Interviewer: What chemical problem does this site pose?

Designer: The target, a helix-turn-helix transcriptional regulator from Hyphomicrobiales, presents a helix and a neighboring loop where nonpolar patches lie among charges. An antibody must cover those patches while accommodating the polar groups. All structures and outcomes here come from comparing computed models, not from measurement.

Interviewer: The target sequence is: MPANDNRARLMSVNDVVREIGLSRAELFKRRAAGTFPAAVPLGDRRIAFIRTEVDAWIDARIAARDLRSAA

The starting antibody Fv, numbered sequentially along each chain, is: VH: EVQLVQSGAEVKKPGSSVKVSCKASGGTSSNLDVSWVRQAPGQGLEWMGVISDSKDYINYAQKFQGRVTITADESTSTAYMELSSLRSEDTAVYYCARVYSSINIIVYWGQGTLVTVSS VL: NFMLTQPHSVSESPGKTVTISCTRSSGSIGYMGVQWYQQRPGSAPTTVIYESIIRFSGVPDRFSGSIDSSSNSASLTISGLKTEDEADYYCQSLDLSTRYAVFGGGTKLTVL

Folding the sequences together gives this model.
């Protein structure tokens, strides 16, 4: 992958909402259903998400769209 | 549709290498990566690795790391899988597969190439 | 670093309905979509279902996929079973941490 990816390896809840466009409500709904990558506890009730796992999740959504369009 | 045509069956001796080719035709999607999957006689499917369409990303299953090399030639629309230090346990049908992105959703399968490793 | 477990074999009569399960050993079955592949004897696999529920182009609507979060499993259901459905069936999903394709062990469907 690119040598100069300077984005943080972990994403906060706010990072996910801002960068991928899920509302906070939708993110927590998916977490409860187990349909979003698992959170990493940071201590003191804080959580984060692994950027590369969120990226893979996004890639899957894009692939599903592209496969439906190819039909 | 997209067709994947693989090279013919091979008989190899232990310790040698094999290189299987996979030529794509009829397809124009730029987002189709090439994955390799093998199947030993009477056994299930075993993922070996993937190379992205742009060749920027290559990922090998840990079991084959150091023995497998996956490459692609865009000018001929052909992907290759080379497996070295062959053993009898490597006797299998080797499939190439076109996948959407590196997330390994397989959409097209090649016909398979039987590689037999025997002394 | 998870396994997908399938029954070794299932059988059912023509016209009936069969369900093939695929259970994930760790992490949620819902983290990534589950693919299903059909392999008739002597042939290469073909894609039946992707993203757990979506039929691939040309697949009859009697094939359907589903997820059950309580058992942490995916299922392939084939209704109106035909003799041509006799095949091996594999589930597959992506390991998010490695991006490896993980296959289930396969299920032999016999149509009696």
């Amino acid at each position: 992958m690119p040598a100069n990816d300077n984005r943080a390896r972990l994403m906060s809840v706010n990072d996910v909402v801002r960068e991928i466009g899920l509302s906070r409500a939708e993110l927590f709904k998916r977490r409860a259903a187990g349909t979003f990558p698992a959170a990493v506890p940071l201590g003191d009730r804080r959580i984060a998400f692994i950027r590369t796992e969120v990226d893979a999740w996004i890639d899957a959504r894009i692939a599903a769209r592209d496969l439906r369009s190819a039909a | 549709e997209v067709q994947l045509v693989q090279s013919g069956a091979e008989v190899k001796k232990p310790g040698s290498s094999v290189k299987v080719s996979c030529k794509a035709s009829g397809g124009t999607s730029s987002n189709l990566d090439v994955s390799w999957v093998r199947q030993a006689p009477g056994q299930g499917l075993e993922w070996m690795g993937v190379i992205s369409d742009s060749k920027d990303y290559i990922n090998y299953a840990q079991k084959f790391q150091g023995r497998v090399t996956i490459t692609a030639d865009e000018s001929t629309s052909t992907a290759y899988m080379e497996l070295s230090s062959l053993r009898s346990e490597d006797t299998a049908v080797y499939y190439c597969a076109r996948v959407y992105s590196s997330i390994n959703i397989i959409v097209y399968w090649g016909q398979g190439t039987l590689v037999t490793v025997s002394s | 670093n998870f396994m997908l477990t399938q029954p070794h074999s299932v059988s059912e009569s023509p016209g009936k309905t069969v369900t093939i399960s695929c259970t994930r050993s760790s992490g949620s079955i819902g983290y990534m979509g589950v693919q299903w592949y059909q392999q008739r004897p002597g042939s290469a696999p073909t894609t039946v279902i992707y993203e757990s529920i979506i039929r691939f182009s040309g697949v009859p609507d009697r094939f359907s996929g589903s997820i059950d979060s309580s058992s942490n499993s995916a299922s392939l259901t084939i209704s109106g079973l035909k003799t041509e459905d006799e095949a091996d069936y594999y589930c597959q999903s992506l390991d998010l941490s490695t991006r490896y394709a993980v296959f289930g062990g396969g299920t032999k469907l016999t149509v009696l």

What happens in the opening round, with heavy-chain Tyr100Val and light-chain Leu96Tyr?

Designer: Tyr100, in CDR-H3, rests on target Asp66 and Leu67, while Leu96, in CDR-L3, meets target Pro37 and Glu53. The pair ranks worse, so the start remains the template, our running best. No reliable pose emerges, and neither replacement can be blamed alone.

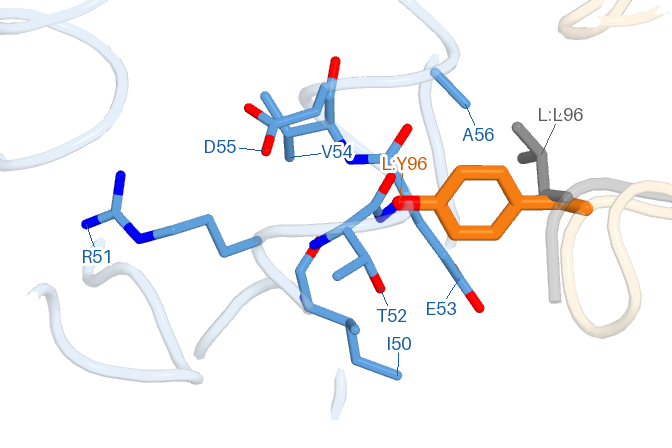
Light-chain Leu96Tyr is overlaid on the earlier pose near target Glu53 and Ala56, with the old side chain gray, the new orange and the target blue. Here and below, any dashes link polar atoms that lie close in one sampled model; the text counts only contacts that most of the models share.

Interviewer: And heavy-chain Tyr100Ile with light-chain Leu94Gly?

Designer: Tyr100 covers target Asp66 and Leu67, and Leu94 of CDR-L3 grazes target Ala56. The calculation strongly disfavors this variant. Both side chains shrink, which may cost packing, but the pose is too uncertain to tell.

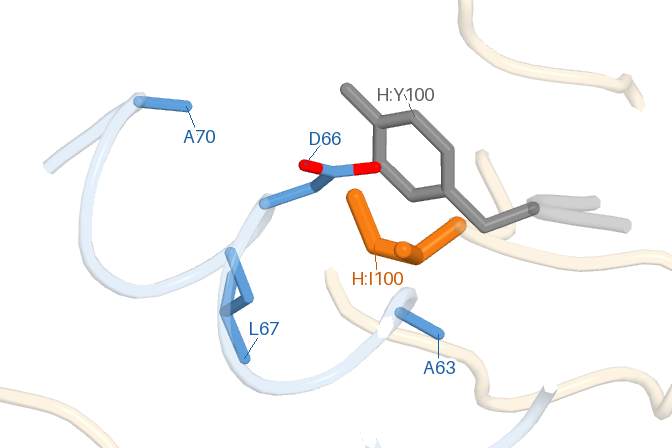
Heavy-chain Tyr100Ile appears beside target Asp66 and Leu67.

Interviewer: What about light-chain Met32Tyr?

Designer: This CDR-L1 methionine lies against target Trp57 and Ala60. Tyrosine comes out far behind in the prediction. There is no dependable pose, though a rigid ring may not fit where a flexible chain does.

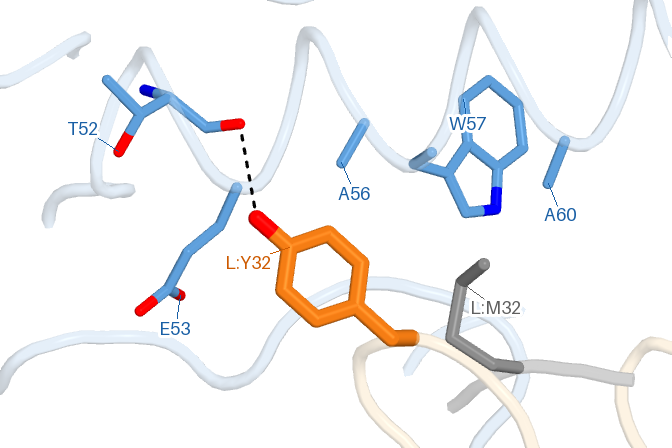
Light-chain Met32Tyr is shown with target Trp57 and Ala60.

Interviewer: Next door, how does light-chain Tyr31Val fare?

Designer: Tyr31 touches target Gly34, Phe36 and Ala38, and its backbone hydrogen-bonds to that of Gly34. Valine ranks far better and enters the template. It keeps that bond and now contacts target Thr35, Phe36 and Pro37, suggesting that a compact, branched side chain fits this loop more closely.

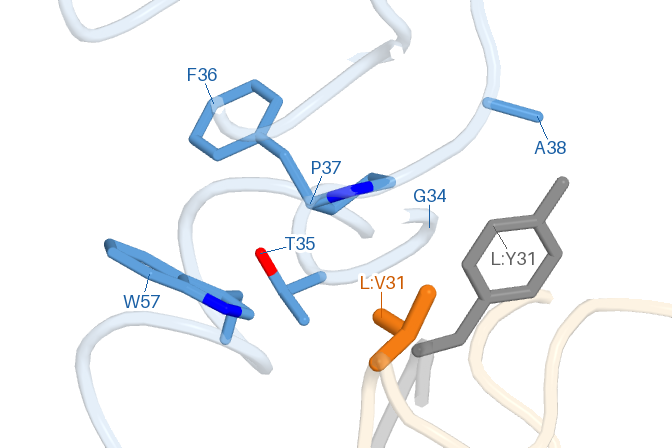
Light-chain Tyr31Val faces target Gly34 through Ala38.

Interviewer: And light-chain Val31Asn?

Designer: Valine sits against target Thr35, Phe36 and Pro37, and exchanging it for asparagine is heavily disfavored. The backbone bond survives but the packing disappears, probably because a polar amide suits that surface poorly.

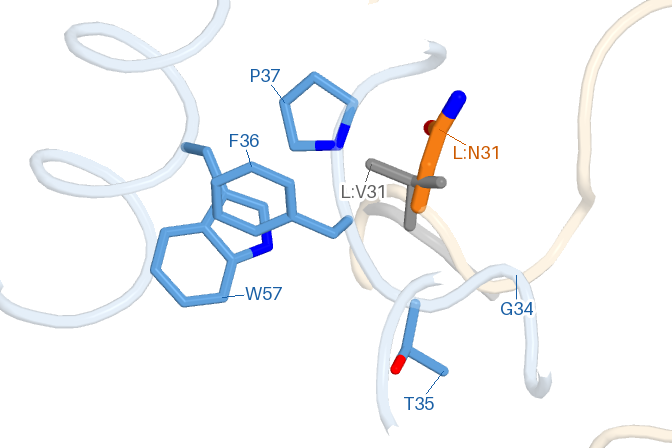
Light-chain Val31Asn appears with target Gly34 through Pro37.

Interviewer: What does light-chain Gly30His do?

Designer: Gly30, also in CDR-L1, only brushes target Gly34 and Thr35. Histidine ranks far worse. It gains contact with Thr35, so the contacts do not explain the result; perhaps the antibody loop needs glycine's backbone freedom.

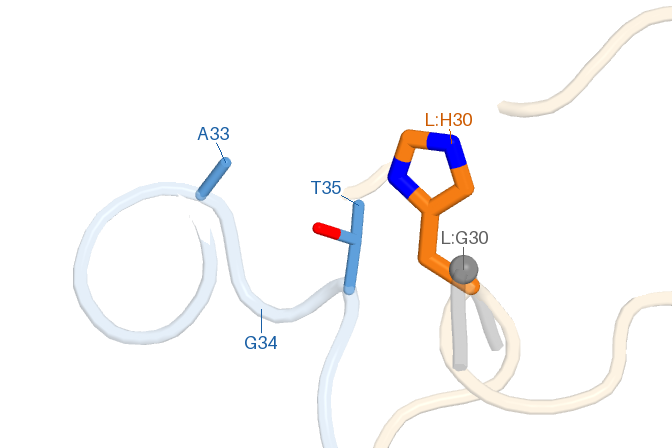
Light-chain Gly30His lies near target Gly34 and Thr35.

Interviewer: Suppose light-chain Gly30Tyr comes with light-chain Leu96Phe?

Designer: The glycine skims target Gly34 and Thr35, and the leucine meets target Pro37 and Glu53. Together the replacements come out far behind. Crowding by the rings is conceivable, but no trustworthy pose is available to show it.

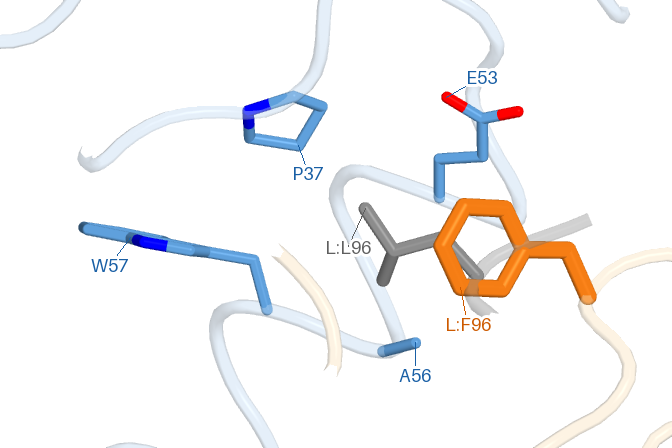
Light-chain Leu96Phe is drawn with target Pro37, Glu53 and Trp57.

Interviewer: How about light-chain Val31Trp?

Designer: Valine's partners are target Thr35, Phe36 and Pro37. The calculation disfavors tryptophan by a wide margin. Its placement is unresolved, though the indole is plausibly too bulky here.

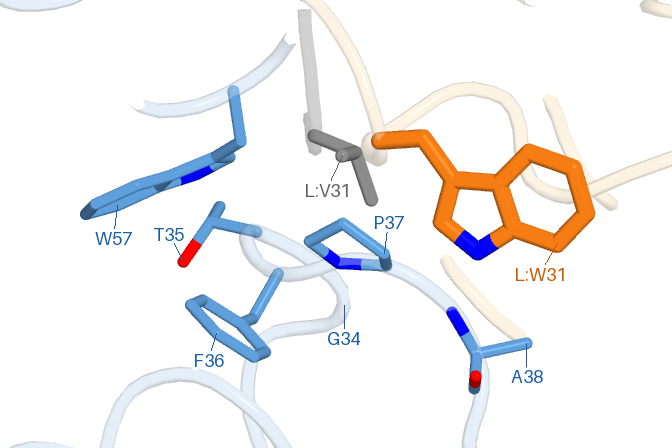
Light-chain Val31Trp is shown beside target Phe36, Pro37 and Trp57.

Interviewer: What of heavy-chain Asp53Thr with light-chain Ile54Glu?

Designer: Asp53, in CDR-H2, has no stable target contact, while Ile54, in CDR-L2, leans on target Arg68. This pair comes out ahead, and both join the template. Glu54 forms a salt bridge with Arg68. Thr53 still has no lasting partner, but heavy-chain Lys55 gains a salt bridge to target Asp59. Better charge matching is a likely reason, although neither replacement is isolated.

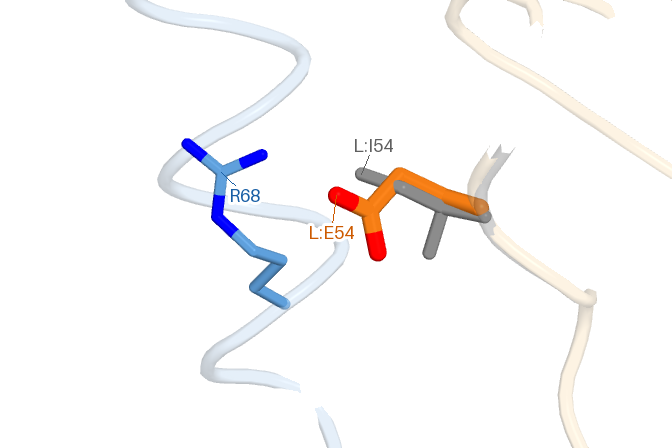
Light-chain Ile54Glu appears with target Arg68.

Interviewer: And heavy-chain Asn104Thr?

Designer: This CDR-H3 asparagine makes no persistent contact with the target. Threonine is favored by the calculation and carried forward. It makes none either, but heavy-chain Tyr100 now reaches target Ala70, and heavy-chain Ser101 and Ile103 settle against target Ala63. The bridge from light-chain Glu54 to target Arg68 is lost. The benefit may be indirect, through the shape of CDR-H3.

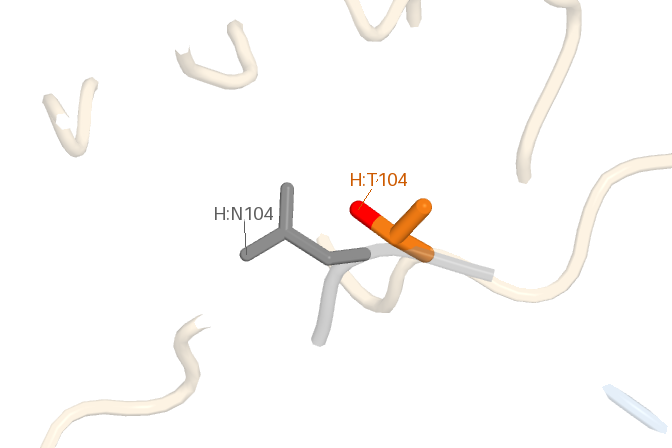
Heavy-chain Asn104Thr is shown with no target residue near enough to draw.

Interviewer: What happens with heavy-chain Val107Lys?

Designer: Val107, in CDR-H3, touches target Leu67. Lysine ranks about level, so the template keeps valine. Lysine retains that contact and hydrogen-bonds to the backbone of target Leu67 and Ala70, while light-chain Ser57 loses target Ala71. The gains and losses may cancel.

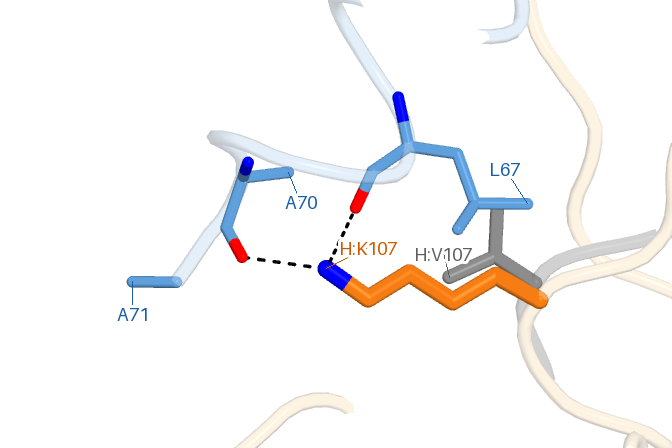
Heavy-chain Val107Lys sits beside target Leu67, Ala70 and Ala71.

Interviewer: And a round combining light-chain Tyr50Leu and Arg99Lys?

Designer: Framework Tyr50 covers target Leu67 and Arg68. Arg99, in CDR-L3, touches target Ala56 and forms a salt bridge with target Asp59. The combination comes out far behind. Leucine keeps only Leu67 and lysine only Ala56. Heavy-chain Tyr100 also loses target Asp66, and light-chain Phe56 loses target Leu67. Reduced packing and the missing bridge could both contribute.

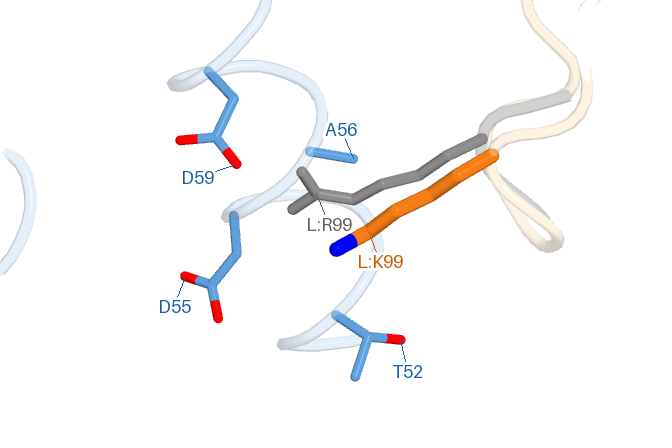
Light-chain Arg99Lys is drawn with target Ala56 and Asp59.

Interviewer: What about light-chain Arg99Leu alone?

Designer: Again the arginine engages target Ala56 and Asp59. Leucine ranks worse. It hardly reaches Ala56 and cannot form the bridge. Heavy-chain Ile103 loses target Ala63, and light-chain Ser57 and Leu96 lose target Ala71 and Trp57, respectively. Arginine's charge and reach probably help seat the helix.

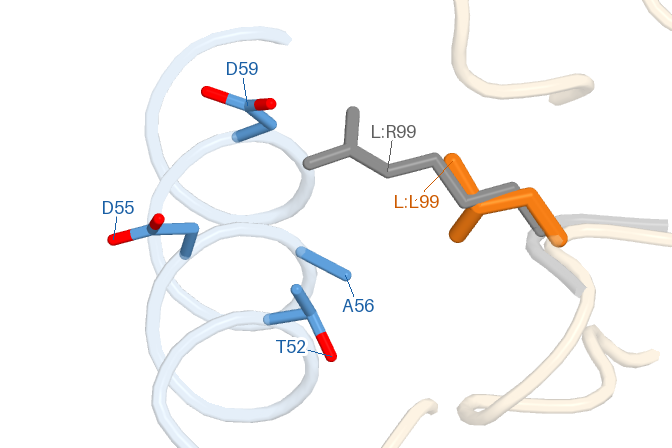
Light-chain Arg99Leu appears near target Ala56 and Asp59.

Interviewer: And light-chain Leu96Phe by itself?

Designer: In this template, Leu96 nestles against target Pro37, Glu53 and Trp57. The calculation disfavors phenylalanine. The Trp57 contact goes, although light-chain Ser97 gains a hydrogen bond to target Glu53. A flat ring seems to fit less well than branched leucine.

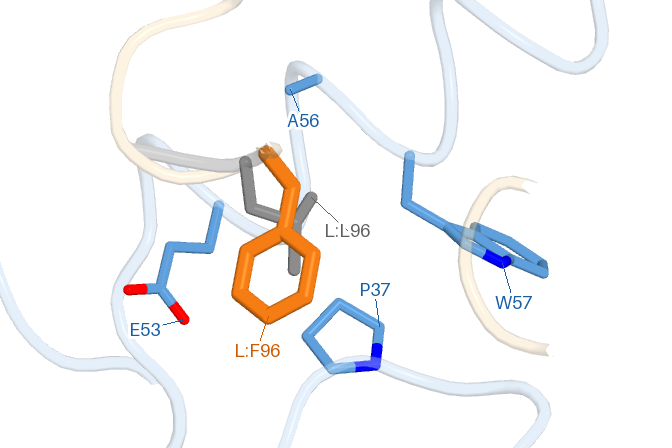
Light-chain Leu96Phe is shown among target Pro37, Glu53 and Trp57.

Interviewer: How does light-chain Val31Tyr fare in this template?

Designer: Valine contacts target Thr35, Phe36 and Pro37, with backbone hydrogen bonds to target Gly34 and Trp57. Restoring tyrosine ranks far worse. Packing shifts back to target Gly34, Phe36 and Ala38, and the Trp57 bond is lost, though light-chain Glu54 regains its bridge to target Arg68. Compact and nonpolar again appears the better fit.

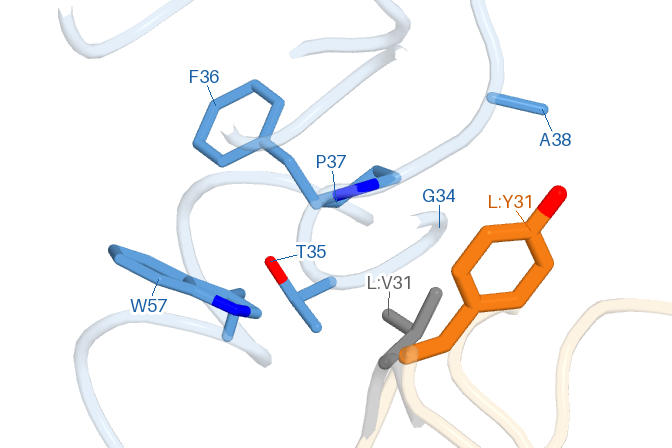
Light-chain Val31Tyr faces target Gly34 through Ala38 and Trp57.

Interviewer: What about heavy-chain Ile106Tyr with light-chain Gly30Asn?

Designer: Ile106, in CDR-H3, grazes target Leu67, as Gly30 does target Gly34 and Thr35. The pair is strongly disfavored. Tyr106 finds no stable partner, and Asn30 meets Thr35. Heavy-chain Ile105 gains target Leu67, light-chain Glu54 bridges to target Arg68, and light-chain Arg99 hydrogen-bonds to the backbone of target Thr52. However, heavy-chain Ile103 loses target Asp59, Ala60 and Ala63, which may outweigh those gains. Either replacement could be responsible.

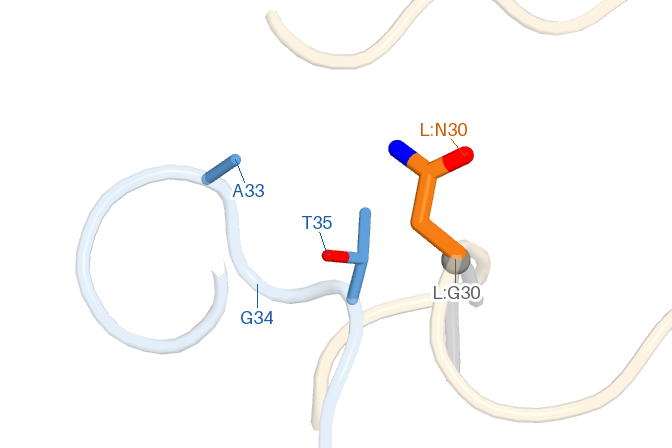
Light-chain Gly30Asn lies beside target Gly34 and Thr35.

Interviewer: Which design ranks best overall?

Designer: The one carrying heavy-chain Asp53Thr and Asn104Thr with light-chain Tyr31Val and Ile54Glu. It comes out far ahead of the start, with a confidently predicted interface.

Its sequence is: VH: EVQLVQSGAEVKKPGSSVKVSCKASGGTSSNLDVSWVRQAPGQGLEWMGVISTSKDYINYAQKFQGRVTITADESTSTAYMELSSLRSEDTAVYYCARVYSSITIIVYWGQGTLVTVSS VL: NFMLTQPHSVSESPGKTVTISCTRSSGSIGVMGVQWYQQRPGSAPTTVIYESIERFSGVPDRFSGSIDSSSNSASLTISGLKTEDEADYYCQSLDLSTRYAVFGGGTKLTVL

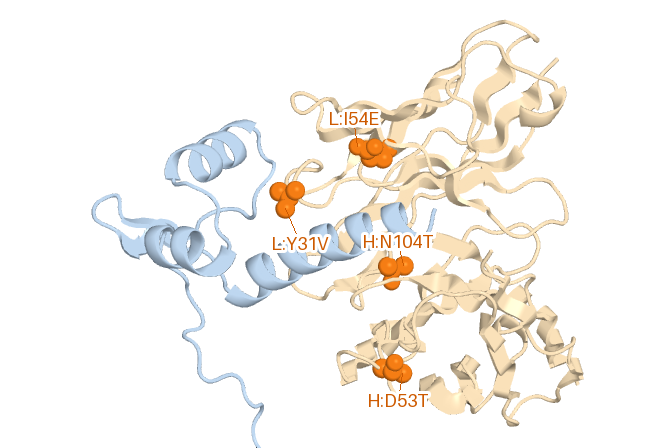
The whole final complex shows the target in pale blue, the binder in pale orange and side chains differing from the start as orange spheres.

Interviewer: So what does this target want from a binder?

Designer: At the target's loop, the predictions favor compact, nonpolar valine at light-chain position 31, with a backbone bond to target Gly34. Nearby they favor light-chain Gly30, and aliphatic light-chain Met32 and Leu96 against target Trp57.

Along the helix, heavy-chain Ile103 covers target Ala60 and Ala63, while the rings of heavy-chain Tyr100 and light-chain Tyr50 cover target Leu67, though neither tyrosine is varied alone. Light-chain Arg99 and heavy-chain Lys55 supply positive charge for target Asp59, and light-chain Glu51 pairs with target Arg61.

The predictions argue against rings at light-chain positions 30, 31, 32 and 96, a polar amide at 31, and giving up arginine at 99. They favor close fit with matched charges, and an added contact is no guarantee of a better rank.